A nanobody against a DUF7344 domain protein, edit by edit

The most distinctive residue at this site is a tryptophan, the only one in the target, which is a DUF7344 domain-containing protein from Halovivax. It sits on a mostly greasy helical surface, with an arginine near the far end of the chain supplying positive charge. The binder is a nanobody (VHH). Nothing here has been made or tested in a lab: the structures and the binding outcomes are all computed.

Target sequence: MPETVVDGDGSTVWRLLGEPRRHHVLRHLDDTGETTTADLSRAITEYCDGDDEQVRLALRHVDVPKLADADVLEYDPERDRIEPTPRVETLCAVLDAVDERLE
Starting nanobody sequence: QVQLVETGGGLVQPGGSLKLSCAASGSGFIIVAMGWYRQAPGKQRELVATMNLFGGIKSEDSVKGRFTISRDNAKNTVYLQMNSLKPEDTAVYYCNALAVKTKPVDYWGQGTQVTVSS

This is the structural model for those sequences.
């Protein structure tokens, strides 16, 4: 059985998790599942800089593409449909574990 | 499973230095934190130093200024540079990794003996 530490994405994971807005995206997806950028922005805007329109634009042009490239979600831009993959749960567990270890 | 391999322990005189190394291997895990614990005879295992994914460090007060934890970002390897060693530092040093595949789990190395004695 091949053995590697950090599933090929070590540097990618900390970059993905370096933006606090993406923490809120992950938590929302873990909680609700399939969503749209409209619903997602409405759910997280109170935790972000900017109004709902600005947050939604950041989601569409920055966060969703980065998360899709990392296979964290699947995005259909024609329908504005976002589906989480199992990596969402994994990354939420990572965030929880980081918080707990340094306390 | 994550496997941890420690090197660098040994016998050293008071005031001396050692550098411990721990390499992590395994498939499908995200390493959240790596670090070092130690256990002296008759005592409980205690944290020495740990470093998380984002570079945050926590260390025991008694080793601050003498021990430095560092990490090779490319290799899932953590190091402990131990300077100004004292007899009280004598212990088995264990590498620890907190890793996630589906849930967070702590993994432990076999331990490496550090003995500080004349």
């Amino acid at each position: 059985m091949p053995e590697t530490v950090v599933d090929g994405d070590g540097s990618t994971v900390w970059r993905l998790l370096g933006e606090p807005r993406r923490h809120h995206v992950l938590r929302h997806l873990d909680d609700t599942g399939e969503t749209t950028t409209a619903d997602l922005s409405r759910a997280i805007t109170e935790y972000c800089d900017g109004d709902d329109e600005q947050v939604r634009l950041a989601l569409r042009h920055v966060d969703v593409p980065k998360l899709a490239d990392a296979d964290v979600l699947e995005y259909d831009p024609e329908r504005d449909r976002i589906e989480p993959t199992p990596r969402v749960e994994t990354l939420c567990a990572v965030l929880d574990a980081v918080d707990e270890r340094l306390e | 499973q994550v496997q941890l391999v420690e090197t660098g322990g040994g016998l050293v005189q008071p005031g001396g230095s050692l550098k411990l190394s721990c390499a992590a291997s395994g498939s499908g895990f995200i390493i959240v934190a790596m670090g070092w614990y130690r256990q002296a005879p008759g005592k409980q295992r205690e944290l020495v130093a740990t470093m998380n994914l984002f570079g945050g460090i926590k260390s025991e007060d008694s080793v601050k200024g003498r021990f430095t934890i560092s990490r090779d970002n490319a290799k899932n390897t953590v190091y402990l540079q131990m300077n100004s060693l004292k007899p009280e530092d004598t212990a088995v040093y264990y590498c620890n990794a907190l890793a996630v595949k589906t849930k967070p789990v702590d993994y432990w190395g076999q331990g490496t003996q550090v003995t500080v004695s004349s």

Numbering is sequential along each chain, not a standard antibody scheme. The tryptophan is the target's Trp14 and the arginine its Arg101. In the starting model, the binder's CDR1 lays Ile30, Ile31 and Val32 against target valines and Ala97. CDR2 puts Leu53 on Trp14, Phe54 on Leu17 and Val98, and Asn52 on Leu102. CDR3 handles Arg101, with a salt bridge from Asp106, a hydrogen bond from Asn96 and packing from Leu98. Each mutant below is compared with the parent sequence, meaning the best design so far.

1. The first mutant carries Thr102→Asn, late in CDR3. The old threonine only grazes the target's Ala93. It is Thr102→Asn that is being evaluated, and the resulting binder is predicted to be about as tight as the parent sequence, which stays unchanged. Asn102 makes the same faint contact with Ala93. Swapping one small polar side chain for another at the rim probably changes little.

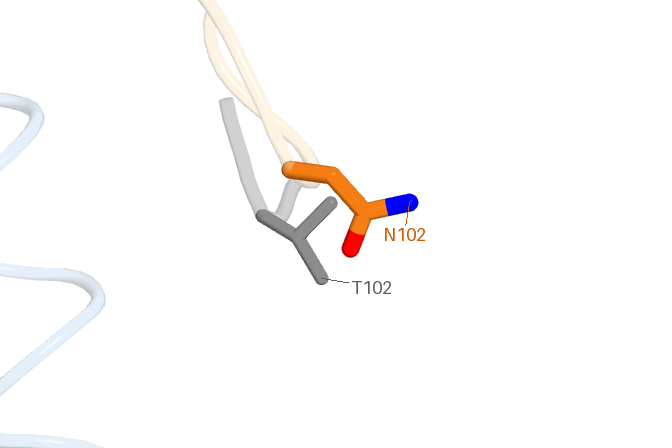
Close-up of Thr102→Asn, with the old side chain in gray and the new one in orange; no target residue, which would be blue, is close enough to be drawn. The close-ups each come from a single predicted structure, whose polar contacts are dashed; a bond that most other predictions lack is treated as absent in the text.

2. Next is Phe54→Pro + Asp106→Glu. Phe54, in CDR2, packs on the target's Leu17 and Val98, while Asp106, in CDR3, forms the salt bridge with Arg101. Phe54→Pro + Asp106→Glu, applied to this binder, is predicted to yield a looser binder, so the parent sequence stays. The model can't place either new side chain with confidence. Proline lacks the aromatic ring that covered the greasy patch, which is a likely part of the problem, but the two edits can't be separated here.

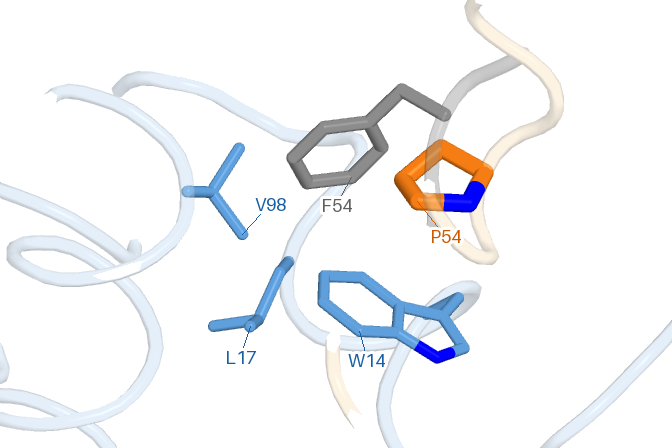
Close-up of Phe54→Pro with the target's Trp14, Leu17 and Val98.

3. Back to position 102, this time with Thr102→Asp. The threonine it replaces has only that slight touch on Ala93. Predicted status of Thr102→Asp: affinity retained, about level with the parent sequence, which carries on as it was. Asp102 has no lasting contact with the target, though the binder's Asn52 now also packs on Val98. A side chain that mostly faces away from the target probably has little say, charged or not.

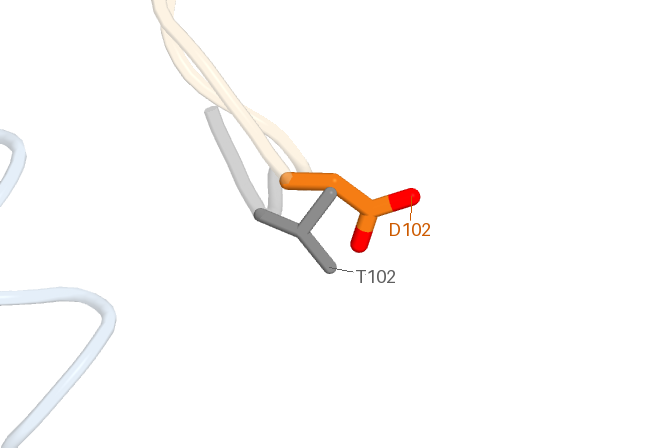
Close-up of Thr102→Asp; no target residue is close enough to be drawn.

4. This mutant rewrites three neighbors in CDR1: Phe29→Lys + Ile31→Met + Val32→Ile. Phe29 makes a backbone-to-backbone hydrogen bond with the target's Val6, Ile31 packs on Val5 and Val6, and Val32 packs on Val94, Ala97 and Val98. It is this trio that is being evaluated, and the resulting binder is predicted to be far looser than the parent sequence, which is kept. None of the three new residues settles into a reliable position. Two of the edits swap one greasy side chain for another, so hydrophobicity alone doesn't explain the drop, and no single edit can be blamed.

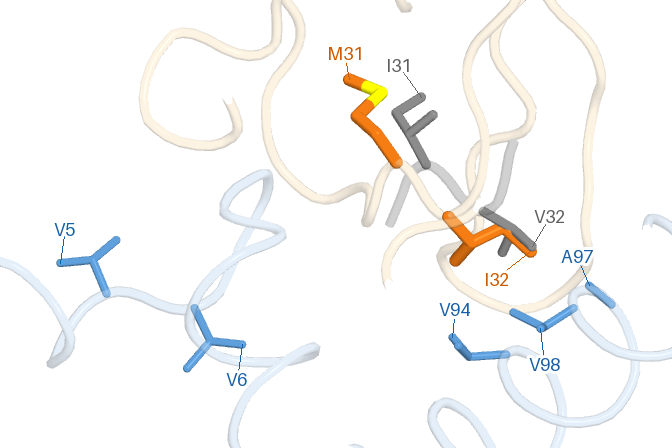
Close-up of Val32→Ile and Ile31→Met with the target's Val5, Val6, Val94, Ala97 and Val98.

5. Now Phe29→Lys + Asn96→Gln + Asp106→His. Phe29 has its backbone bond to Val6, while Asn96 and Asp106 both hold the target's Arg101, by hydrogen bond and salt bridge respectively. Phe29→Lys + Asn96→Gln + Asp106→His, applied to this binder, is predicted to yield a looser binder, and the parent sequence stands. Lys29 bonds backbone to backbone with Asp7 instead, Gln96 keeps the hydrogen bond to Arg101, and Leu53 picks up Val13. His106, however, has only a light touch on Arg101. Losing the acid that paired with that arginine is a plausible cause, though three edits moved at once.

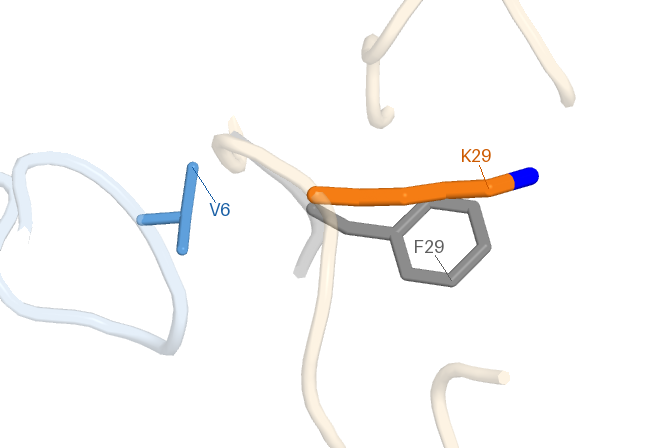
Close-up of Phe29→Lys with the target's Val6.

6. The pair here is Gly28→Asp + Leu98→Arg. Gly28, in CDR1, lightly touches the target's Thr4 and Asp7; Leu98, in CDR3, packs on Ala97 and Arg101. Predicted status of Gly28→Asp + Leu98→Arg: affinity diminished versus the parent sequence, which remains in place. Neither new side chain gets a dependable placement. An arginine at 98 would put positive charge near the target's own Arg101, which may well be unfavorable, but this mutant doesn't show how much each edit contributes.

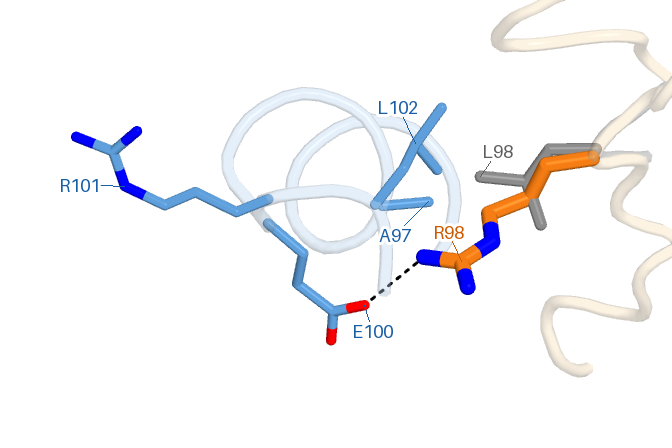
Close-up of Leu98→Arg with the target's Ala97, Glu100, Arg101 and Leu102.

7. Gly26→Glu + Gly56→Leu changes two glycines. Gly26, in CDR1, has a backbone-to-backbone hydrogen bond with the target's Val5, whereas Gly56, in CDR2, has no steady contact. It is Gly26→Glu + Gly56→Leu that is being evaluated, and the resulting binder is predicted to be about as tight as the parent sequence, which isn't replaced. Glu26 loses the bond to Val5, and Ile31 stops packing there too, while Leu56 now packs on Leu102. The new greasy contact may offset what is lost around Val5.

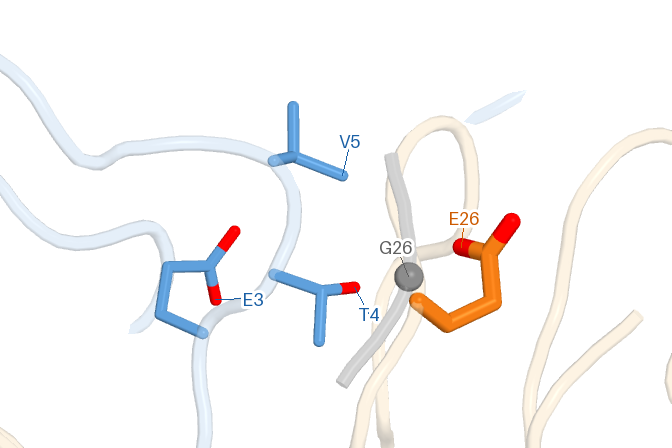
Close-up of Gly26→Glu with the target's Glu3, Thr4 and Val5.

8. A single edit in CDR2: Leu53→Gly. Leu53 packs on the target's Trp14, so this removes a whole side chain from the tryptophan. Leu53→Gly, applied to this binder, is predicted to yield a tighter binder, and Gly53 joins the parent sequence. Gly53 still brushes Trp14 but no longer packs on it. The listed contacts don't explain the gain; one guess is that the leucine was crowding the spot.

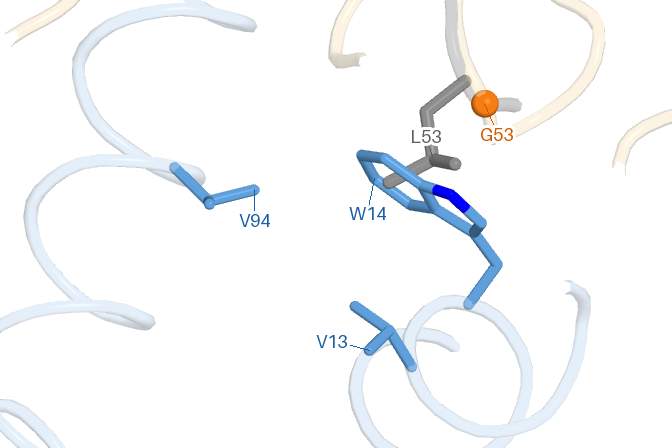
Close-up of Leu53→Gly with the target's Val13, Trp14 and Val94.

9. Ile30→Arg tests the middle of CDR1 on its own. Ile30 packs on the target's Val13 and Val94. Predicted status of Ile30→Arg: affinity strongly diminished versus the parent sequence, which is retained. The model finds no trustworthy position for Arg30. The likely reason is simple: a charged side chain is a poor substitute for a greasy one between two valines.

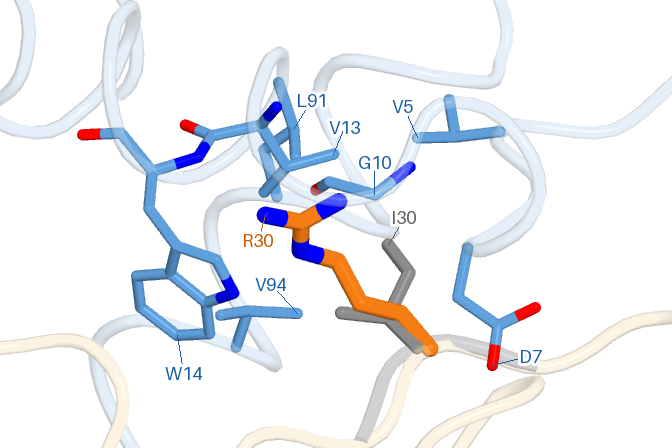
Close-up of Ile30→Arg, laid onto the earlier design's pose, with the target's Val5, Asp7, Gly10, Val13, Trp14, Leu91 and Val94.

10. Phe29→Ile + Ile30→Phe effectively swaps two neighbors. In the current parent sequence, Phe29 has a backbone-to-backbone hydrogen bond with the target's Asp7, and Ile30 packs on Val13 and Val94. It is Phe29→Ile + Ile30→Phe that is being evaluated, and the resulting binder is predicted to be far looser than the parent sequence, which stays. Ile29 has no steady contact, yet Phe30 packs on Gly10, Val13, Trp14 and Val94, and Lys58 gains both packing on Leu102 and a hydrogen bond to the backbone of Glu103. On contacts alone this looks healthy, so they don't account for the fall.

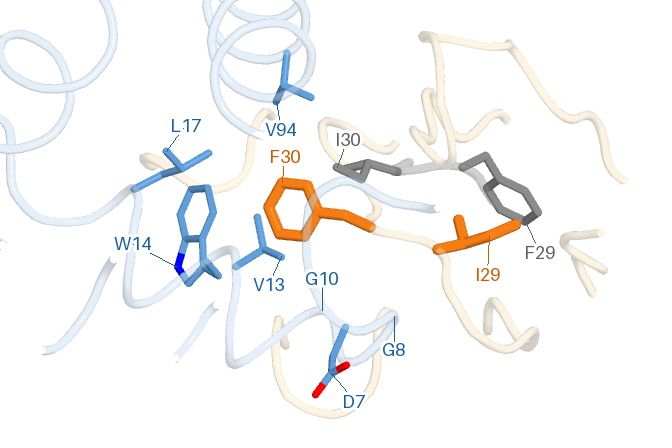
Close-up of Ile30→Phe and Phe29→Ile with the target's Asp7, Gly8, Gly10, Val13, Trp14, Leu17 and Val94.

11. Phe29→Tyr + Lys58→Arg is a gentle pair, one aromatic for another and one positive charge for another. Phe29 has the backbone bond to Asp7, and Lys58, in CDR2, just reaches the target's Leu102. Phe29→Tyr + Lys58→Arg, applied to this binder, is predicted to yield a binder roughly equivalent to the parent sequence, which is left alone. Tyr29 makes its backbone bond with Val5 instead, and Arg58 skims Arg101 and Glu103. Keeping the general character at both positions probably explains the small effect.

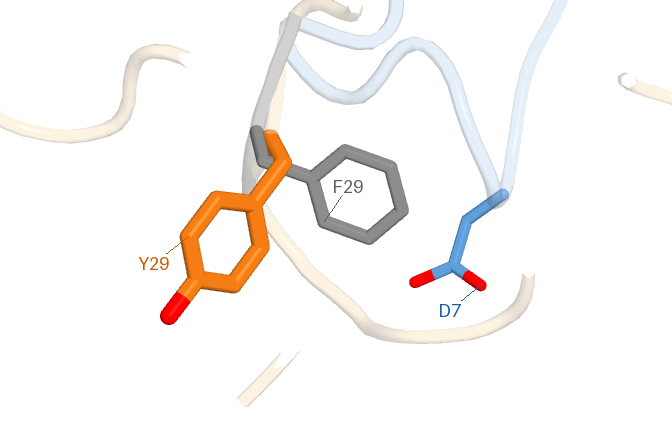
Close-up of Phe29→Tyr with the target's Asp7.

12. Lys58→Glu reverses the charge at the same CDR2 position, where the lysine has its slight contact with Leu102. Predicted status of Lys58→Glu: affinity diminished versus the parent sequence, which keeps its lysine. Glu58 makes only a faint contact with Arg101, and Ile30 no longer packs on Val13. The target's Glu103 lies close by, so a negative charge here may be repelled.

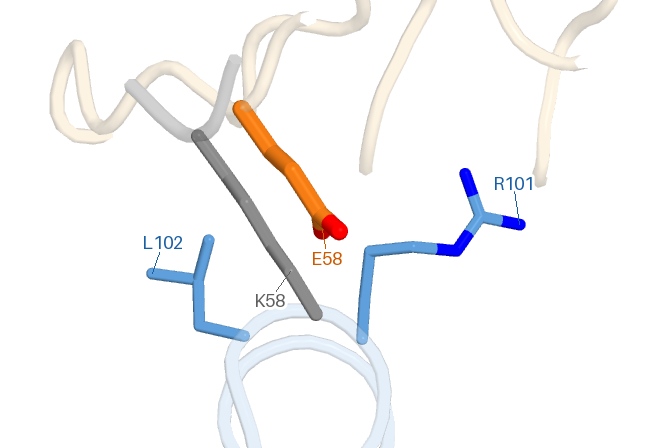
Close-up of Lys58→Glu with the target's Arg101 and Leu102.

13. Three CDR2 edits arrive together: Asn52→Thr + Gly56→Val + Lys58→Arg. Asn52 packs on the target's Leu102, while Gly56 and Lys58 barely reach it. It is this trio that is being evaluated, and the resulting binder is predicted to be tighter than the parent sequence, so all three edits are carried forward. Thr52 packs on Val98 and Leu102, Val56 packs on Leu102, and Arg58 packs there too, with side-chain hydrogen bonds to the backbone of Arg101 and Glu103. Ile31 also picks up Val6. Fuller coverage of Leu102 is a reasonable explanation, with the credit shared among the three.

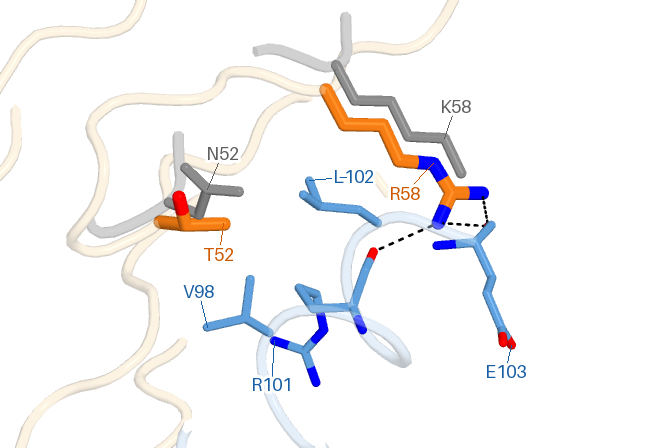
Close-up of Lys58→Arg and Asn52→Thr with the target's Val98, Arg101, Leu102 and Glu103.

14. Gly28→Asp + Arg58→Lys puts the original lysine back at 58 and adds an acid in CDR1. Gly28 grazes the target's Glu3, Thr4 and Val5; Arg58 packs on Leu102 and bonds to the backbone of Arg101 and Glu103. Gly28→Asp + Arg58→Lys, applied to this binder, is predicted to yield a tighter binder, and both edits enter the parent sequence. Asp28 touches only Thr4, and lightly. Lys58 keeps Leu102 and the backbone of Glu103 but drops the bond to Arg101, and Ile31 lets go of Val6. The contact list shrinks, so it doesn't explain the gain, and neither edit can claim it alone.

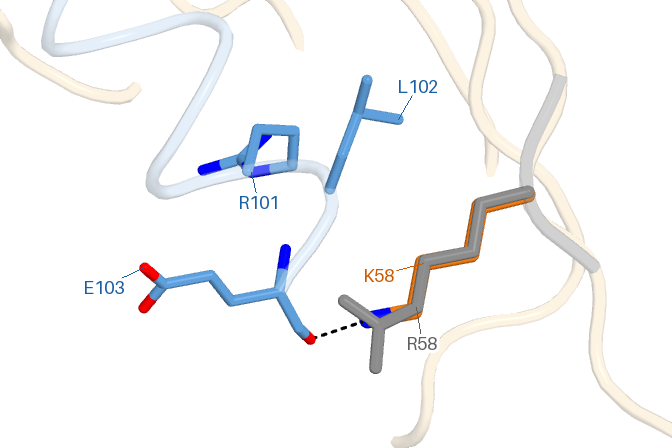
Close-up of Arg58→Lys with the target's Arg101, Leu102 and Glu103.

15. Gly26→Glu + Gly53→Leu brings the leucine back at 53. In the parent sequence, Gly26 and Gly53 each make only slight contact, with the target's Thr4 and Trp14 respectively. Predicted status of Gly26→Glu + Gly53→Leu: affinity diminished versus the parent sequence, which therefore keeps both glycines. Leu53 packs on Trp14 again, but Phe54 loses its own packing there, Glu26 finds no steady partner, and the whole binder shifts. Leucine may be competing with Phe54 for the tryptophan, though Glu26 came along too.

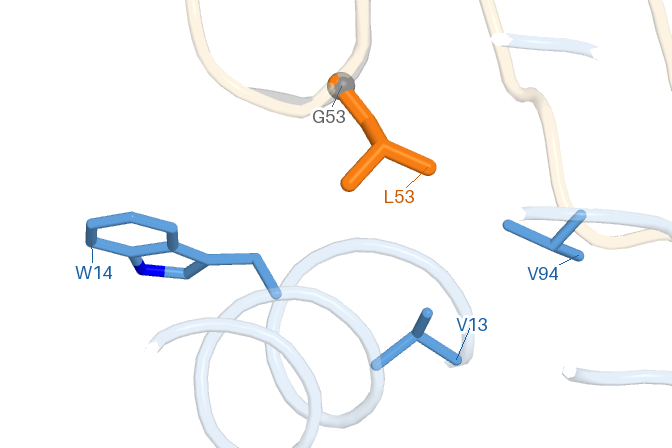
Close-up of Gly53→Leu with the target's Val13, Trp14 and Val94.

16. Leu98→Trp + Asp106→Trp places two large aromatics in CDR3. Leu98 packs on the target's Ala97 and Arg101, and Asp106 holds its salt bridge with Arg101. It is Leu98→Trp + Asp106→Trp that is being evaluated, and the resulting binder is predicted to be far looser than the parent sequence, which is kept. Trp98 still packs on both residues and adds a hydrogen bond to the backbone of Ala97, and Trp106 packs on Arg101. But the salt bridge is gone, along with Asn96's hydrogen bond to Arg101 and Lys58's contacts with Leu102 and Glu103. Tryptophan has no negative charge to offer the arginine, which probably matters.

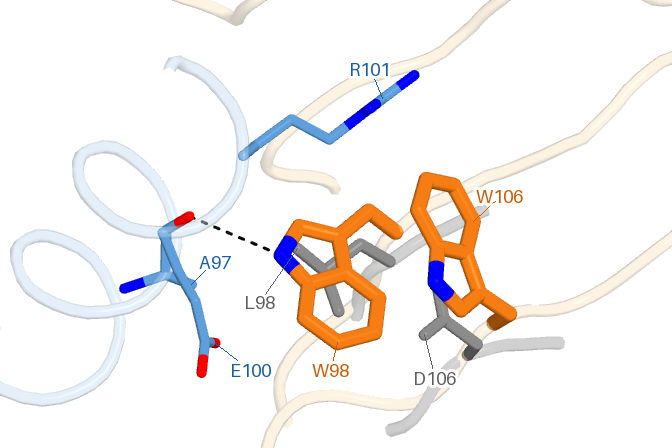
Close-up of Leu98→Trp and Asp106→Trp with the target's Ala97, Glu100 and Arg101.

17. Gly26→Met + Phe29→Arg returns to CDR1. Gly26 grazes the target's Thr4, and Phe29 lightly touches Glu3, Thr4 and Val5. Gly26→Met + Phe29→Arg, applied to this binder, is predicted to yield a binder about equivalent to the parent sequence, which stays as it is. Neither new residue holds a steady contact, the binder shifts, and Lys101 gains a backbone hydrogen bond to Thr90. Since the old contacts were slight, there was probably little to lose.

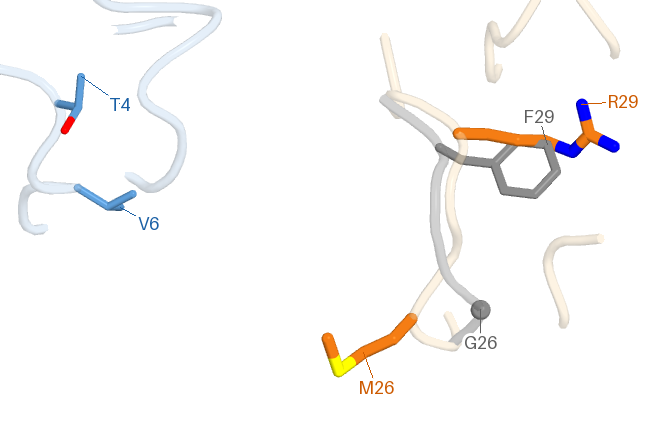
Close-up of Phe29→Arg and Gly26→Met with the target's Thr4 and Val6.

The overall best is therefore the mutant from paragraph 14. It differs from the starting nanobody by Gly28→Asp + Asn52→Thr + Leu53→Gly + Gly56→Val, with Lys58 back to its original identity, and it is predicted to bind far more tightly than the start.

Final nanobody sequence: QVQLVETGGGLVQPGGSLKLSCAASGSDFIIVAMGWYRQAPGKQRELVATMTGFGVIKSEDSVKGRFTISRDNAKNTVYLQMNSLKPEDTAVYYCNALAVKTKPVDYWGQGTQVTVSS

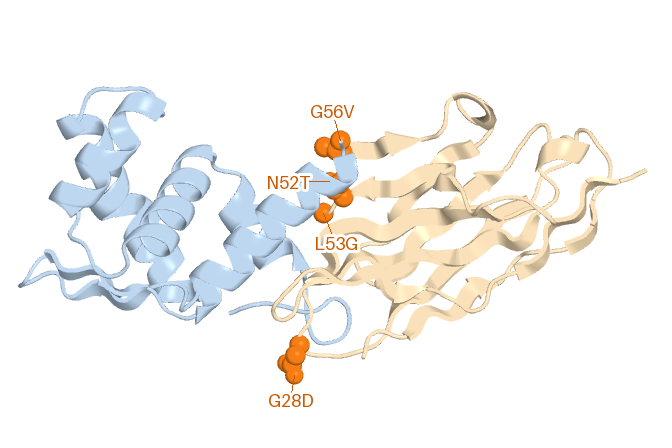
The whole final complex, with the target in pale blue, the binder in pale orange and the side chains that differ from the start as orange spheres.

So what does this target want from a binder? The predictions favor a greasy CDR1 center, with Ile30 on Val13 and Val94. Arginine at 30 is costly by itself, and phenylalanine does badly alongside an edit at 29, so isoleucine is the safe choice. Ile31 and Val32 also cover target valines, but they were only changed together with Phe29, so their separate weight is unknown.

In CDR2, the predictions favor glycine at 53, leaving Trp14 to Phe54, whose aromatic ring also covers Leu17, Leu95 and Val98. Small or medium side chains that can pack, Thr52 and Val56, suit the surface around Leu102, although their gain came as part of a group. At 58, keep a positive charge. Lysine and arginine are both acceptable, and glutamate is predicted to hurt.

In CDR3, Arg101 wants an acid, and Asp106 is the one to keep: glutamate, histidine and tryptophan all appear in weaker mutants, though always with other edits. Asn96 adds a hydrogen bond to the same arginine, and Leu98 packs beside it. Avoid arginine or tryptophan at 98, with the same caution about paired edits.

Positions 26, 29 and 102 look more forgiving, since several different side chains there leave predicted binding about level. The broader lesson is that more contacts don't always mean a better prediction: a leucine packed on Trp14 is worth less here than a glycine that leaves it room.